# Designing a minibinder against an archaeal translational repressor

The target is an archaeal cytotoxic translational repressor of a toxin-antitoxin stability system.

Target sequence: MKMLPAKVISVDELDKDFRVLRRIGLENDFETFKQAVSVEPTRLSGIVRLQGIGEEFYPVYKARKFRCKALNRGGNSGIRVIYTYNPSINEVLIIEIYYKEDKENNDMQRAKKYAIKKN

Starting binder: MTAEELLEKLLKNYNALSDSLDAYEKIVDEAKERGVDPDIIKAARSGLDNGHDFLDAMIKLRIEIMENNQ

Co-folded model of the target and the binder:
Amino acid sequence: MKMLPAKVISVDELDKDFRVLRRIGLENDFETFKQAVSVEPTRLSGIVRLQGIGEEFYPVYKARKFRCKALNRGGNSGIRVIYTYNPSINEVLIIEIYYKEDKENNDMQRAKKYAIKKN
Amino acid sequence: MTAEELLEKLLKNYNALSDSLDAYEKIVDEAKERGVDPDIIKAARSGLDNGHDFLDAMIKLRIEIMENNQ
């Protein structure tokens, strides 16, 4: 087999993000999202690269499509997930989850903190 | 057809369906703004929800193809 599903892990700060989003109740939807990125880490529709990370790092991505059943807007829920993919160990690192109605932009300092340097 | 070719076709179809559901939702939003019968809008939104269940099923299918190819 040429590829196995990626391991998906999260940064410690993600617990705080879920606490902020507790009123929405998206924990099960997040499990579904993790399944999707585990088998296609970089090529699903709605994924864009963050600017400003630096060429020495693997890309940090923003997933702009996140199905949140409670919001019932399909992929256009307004929930954003920031993550990076380390191809050398086939691992997705979830950095941030936020609702665009709560804040306009991701936490770029956190994205840079967790960006993974290329071999 | 190889497993790699099958998985590439699956990805292409997944992304196409995902994009089509986004476009359809915009059409449904416009139809609501134009005064389409609320019961028809409700049915259309139920169809969107079913479409996203189908996308989720395509991910499960991808996982199984990958595992069976080990």

All structures and binding effects here are computed predictions, not experimental measurements.

## The target's V39–E40 patch and R73–N76 loop

Problem: In trial 1, what does the edit R62K do in the binder's second helix?

Solution: Predicted affinity increases, making this design the incumbent. Like arginine, lysine hydrogen-bonds to the target's V39 backbone and forms a salt bridge with its E40, though it no longer packs against E40. These similar contacts leave the gain unexplained.

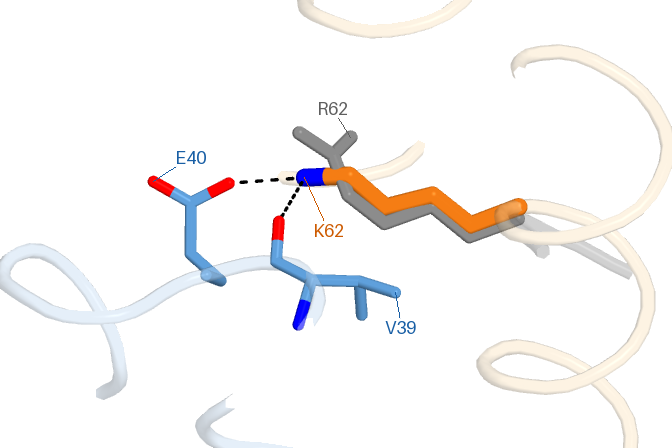
R62K beside target V39 and E40, with the old side chain gray, the new one orange and target residues blue. These views use one predicted model apiece and draw its polar contacts as dashes; some don't hold up in repeat predictions, and the text doesn't count them.

Problem: Trial 2 combines E25D in the first helix with D53R in the second. How does it compare?

Solution: It is expected to be a weaker binder. Binder E25 pairs with target R73 and hydrogen-bonds to G74 and N76 in the same loop; the shorter aspartate keeps only the G74 bond. D53R also removes a salt bridge to target R67, so either edit could be responsible.

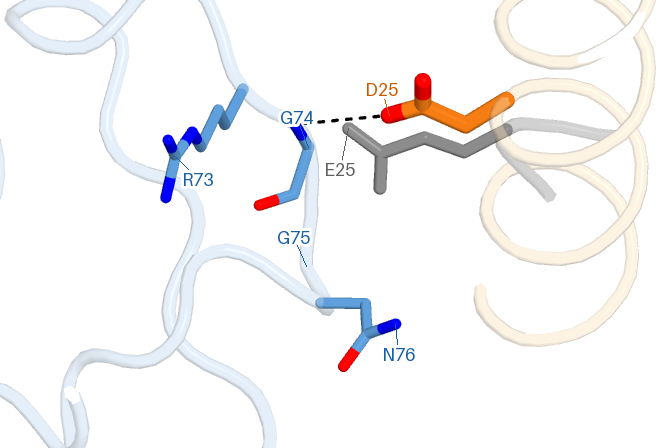
E25D beside target R73, G74, G75 and N76.

Problem: What happens with E25L alone in trial 3?

Solution: The edit is predicted to be harmful. Leucine still rests against target R73 but offers no charge or side-chain hydrogen bonds, and binder D29 also loses its salt bridge to R73. This loop appears to need more than nonpolar contact.

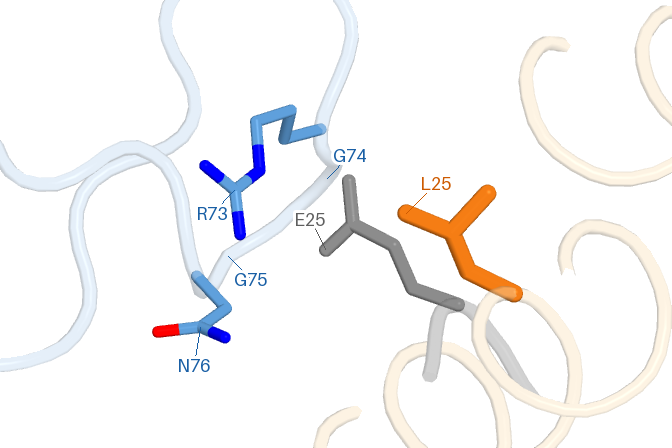
E25L beside target R73, G74, G75 and N76.

Problem: Trial 4 makes D19G in the first helix and K62L in the second. What follows?

Solution: Predicted affinity decreases sharply. Glycine gives up a hydrogen bond to target S45 and a salt bridge to K65, and may loosen the helix. Leucine still touches target V39 but loses the bonds to V39 and E40. The effects cannot be separated.

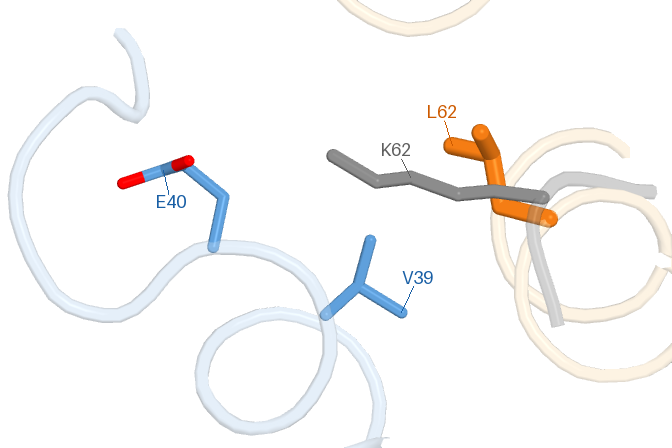
K62L beside target V39 and E40.

## The binder's second helix

Problem: How do H52N and I63L fare in trial 5?

Solution: The design is expected to be a stronger binder and becomes the incumbent. Binder N52 stays against target R67, leaves G74 and adds a hydrogen bond to R67 through its own backbone. Binder L63 keeps target V39 and trades Q35 for P5, plausibly a better partner for leucine. Neither edit can be credited alone.

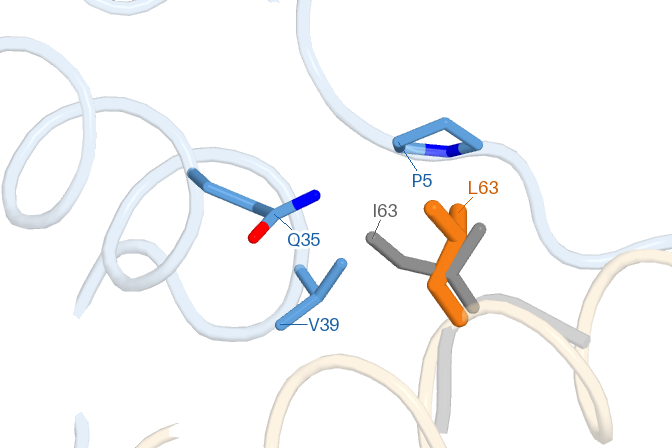
I63L beside target P5, Q35 and V39.

Problem: What is the effect of K60N with M66F in trial 6?

Solution: The pair is predicted to be very harmful. Binder N60 gains a hydrogen bond to target Q35, and F66 covers the same M3, L4, P5 and V39 as methionine. Binder D49 loses its bonds to target R67. The rigid ring may shift the helix, but the contacts do not establish a cause.

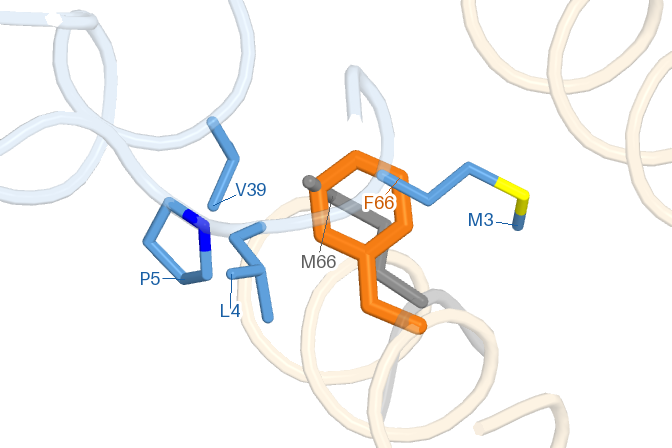
M66F beside target M3, L4, P5 and V39.

Problem: Trial 7 couples N52Q with K26L in the first helix. Does predicted affinity move?

Solution: It stays about the same, so the incumbent remains. Binder L26 lies against target N76 as lysine does. Binder Q52 loses the backbone hydrogen bond to target R67 but packs against both R67 and G74, a possibly even trade.

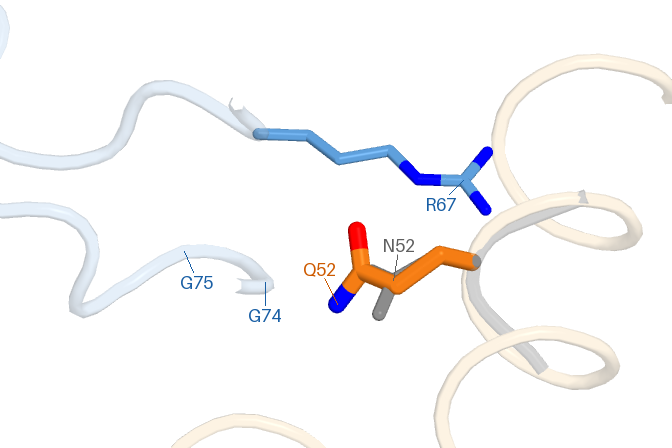
N52Q beside target R67, G74 and G75.

Problem: What do D49A and K62S do in trial 8?

Solution: They are predicted to be harmless but bring no gain, and are not kept. Alanine loses the bonds to target R67, while serine retains only packing on target V39. Binder D53 picks up a salt bridge to target K69, which may compensate.

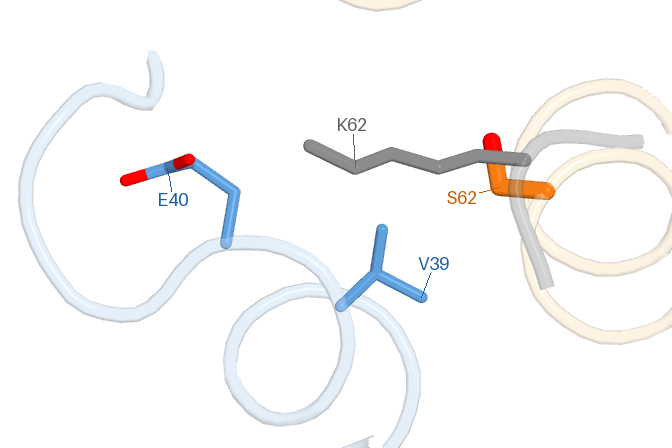
K62S beside target V39 and E40.

Problem: Trial 9 pairs K62S with M58L instead. What is the result?

Solution: Predicted affinity increases, and both edits enter the incumbent. Binder S62 again just packs against target V39, so the salt bridge to E40 appears dispensable. Neither methionine nor leucine at binder position 58 steadily touches the target, and the contacts do not explain the improvement.

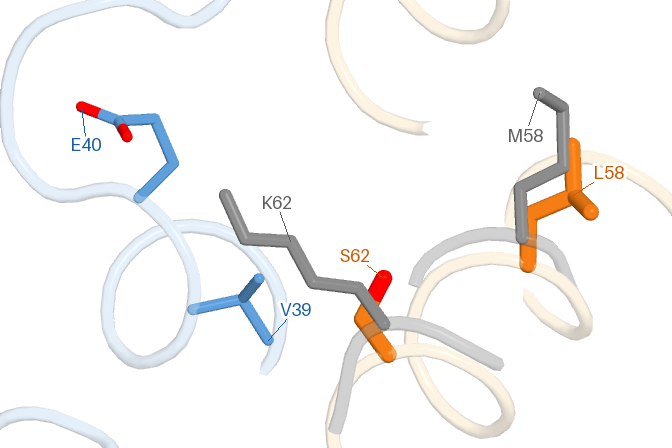
K62S and M58L, shown with target V39 and E40.

## The binder's first helix

Problem: How does trial 10, with L7Q and E25K, compare?

Solution: It is expected to be a much weaker binder. Binder Q7 keeps target M3 but loses M1. Binder K25 only grazes the target loop, giving up glutamate's salt bridge and hydrogen bonds. Repulsion from target R73 is plausible, though L7Q may contribute.

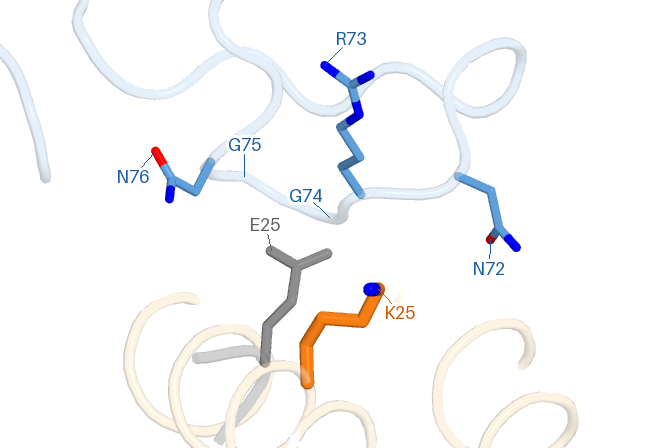
E25K beside target N72, R73, G74, G75 and N76.

Problem: What does E4S do near the binder's N-terminus in trial 11?

Solution: Predicted affinity is essentially unchanged, and the incumbent stands. Glutamate leans on target M3 while serine hardly reaches it, suggesting that this contact matters little.

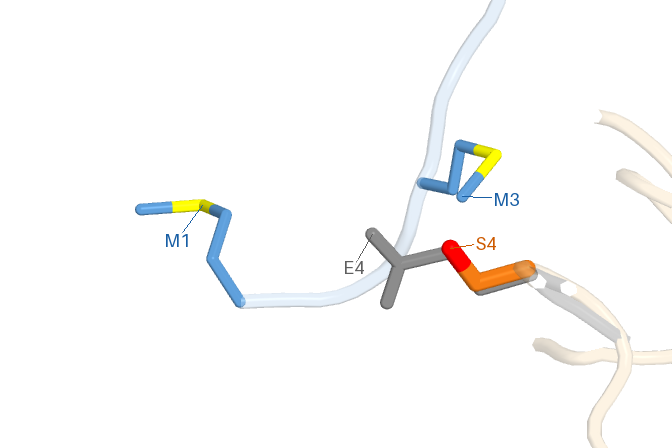
E4S beside target M1 and M3.

Problem: Trial 12 introduces Y14I and D29S. What happens?

Solution: Predicted affinity decreases. The smaller isoleucine largely loses tyrosine's contact with target L44. Serine drops the salt bridge to target R73, and binder E25 loses its own as well. Lost packing, lost charge pairing or both could account for the decline.

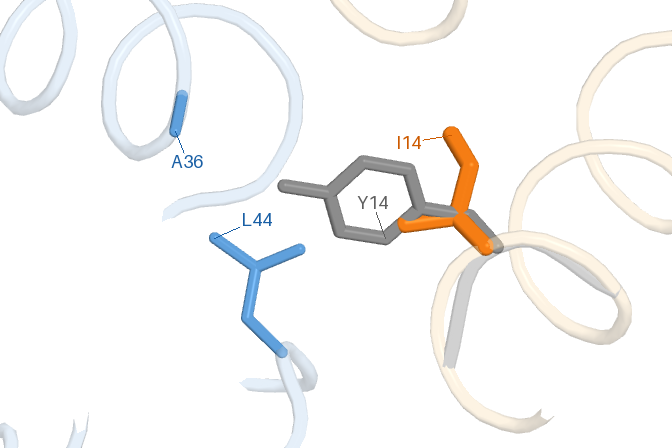
Y14I beside target A36 and L44.

## Around the target's R43, K65 and R67

Problem: In trial 13, what is the effect of N52K?

Solution: The edit is predicted to be harmful. Lysine still packs against target R67 but loses the backbone hydrogen bond, and binder D22 loses its hydrogen bonds to target G75 and N76. Since glutamine also lacks the R67 bond yet seems tolerated, positive charge beside R67 is a likelier cause.

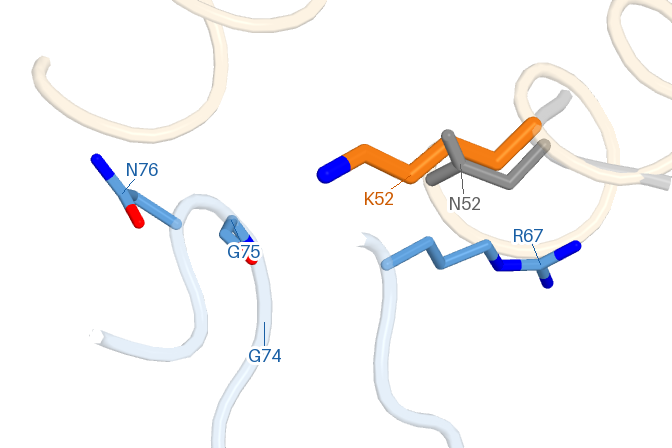
N52K beside target R67, G74, G75 and N76.

Problem: Trial 14 puts an aromatic residue in each helix, with E8Y and D53W. How does it fare?

Solution: It is expected to be a weaker binder. Tyrosine forfeits a hydrogen bond to the target's M1 backbone and a salt bridge to R43. Tryptophan swaps a salt bridge to target R67 for packing on K69. The rings seem poor substitutes for the acids, though neither is tested alone.

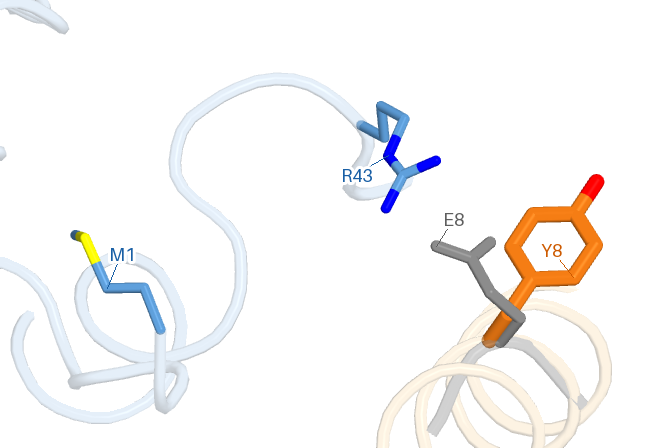
E8Y beside target M1 and R43.

Problem: What do N15H and E25Y do in the first helix in trial 15?

Solution: Predicted affinity decreases steeply. Binder N15 hydrogen-bonds to the target backbone at R43 and S45, whereas histidine bonds to E40 and S45 and stops packing on L44. Binder Y25 lies along the target's R73 loop without glutamate's polar bonds. Both changes may contribute.

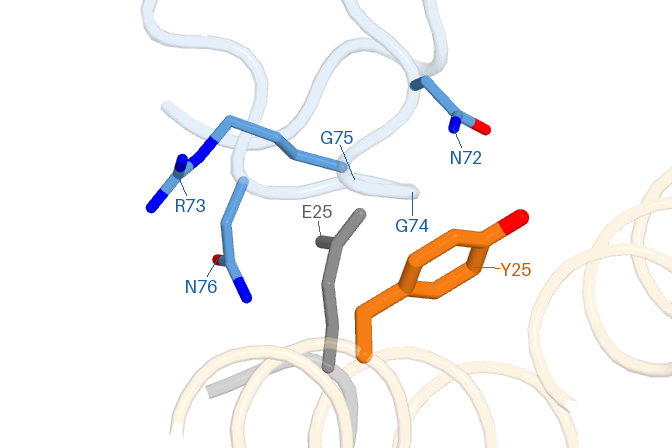
E25Y beside target N72, R73, G74, G75 and N76.

Problem: Trial 16 enlarges a side chain in each helix through D19W and I59F. What follows?

Solution: The pair is predicted to be harmful. Binder F59 keeps target Q35 and A36 and also reaches V39 and L44. Binder W19 replaces the hydrogen bond to target S45 and salt bridge to K65 with packing. Extra contact may not repay those polar losses, or a ring may fit poorly.

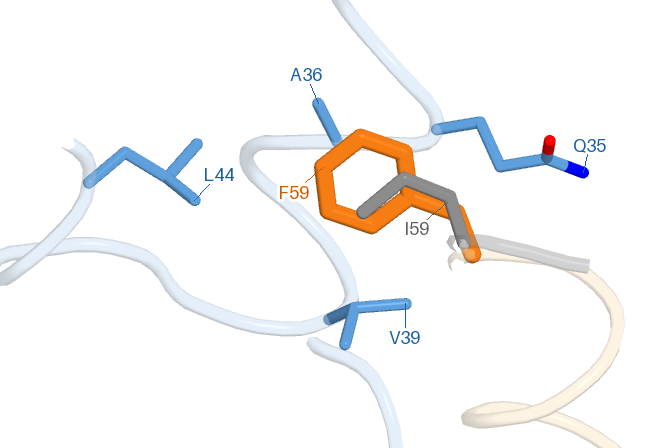
I59F beside target Q35, A36, V39 and L44.

Problem: What is the effect of D49K and N68K in the second helix in trial 17?

Solution: They are predicted to be harmless, with no gain to displace the incumbent. Binder K49 loses aspartate's bonds to target R67, and position 68 has no lasting target contact before or after. Binder Y14 gains a hydrogen bond to R67, and binder D53 switches from R67 to target K69, perhaps compensating.

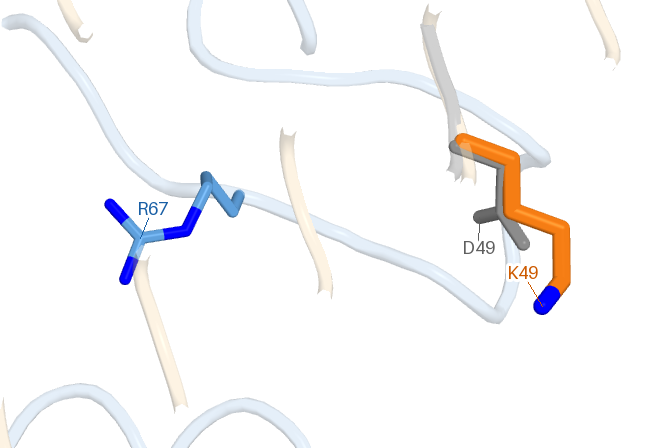
D49K beside target R67.

## What this target wants from a binder

The best design comes from trial 9. It carries H52N, M58L, R62S (by way of lysine) and I63L, and is expected to be a much stronger binder than the start.

Final binder: MTAEELLEKLLKNYNALSDSLDAYEKIVDEAKERGVDPDIIKAARSGLDNGNDFLDALIKLSLEIMENNQ

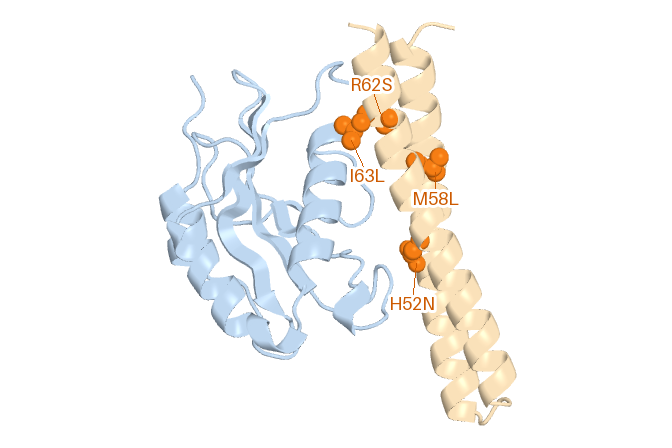
The final complex, with the target pale blue, the binder pale orange and side chains that differ from the start as orange spheres.

The predictions favor acidic binder residues facing the target's basic ones. The clearest case is binder E25, whose length and charge suit the target's R73–N76 loop: every design replacing it has lower predicted affinity. Paired edits give less direct support for binder E8 facing target R43, D19 facing S45 and K65, D29 facing R73, and D53 facing R67. Binder N15 supplies hydrogen bonds to the target backbone, and position 52 does best with a neutral amide.

Nonpolar contact completes the modelled interface, with binder L7 on target M1 and M3, Y14 on L44, I59 on Q35 and A36, and L63 and M66 on P5 and V39. Serine suffices at binder position 62, and positions 4, 26, 49 and 68 appear tolerant.

The predictions argue against shortening or neutralizing binder E25, placing lysine at binder position 25 or 52, and trading polar bonds for bulky aromatic packing.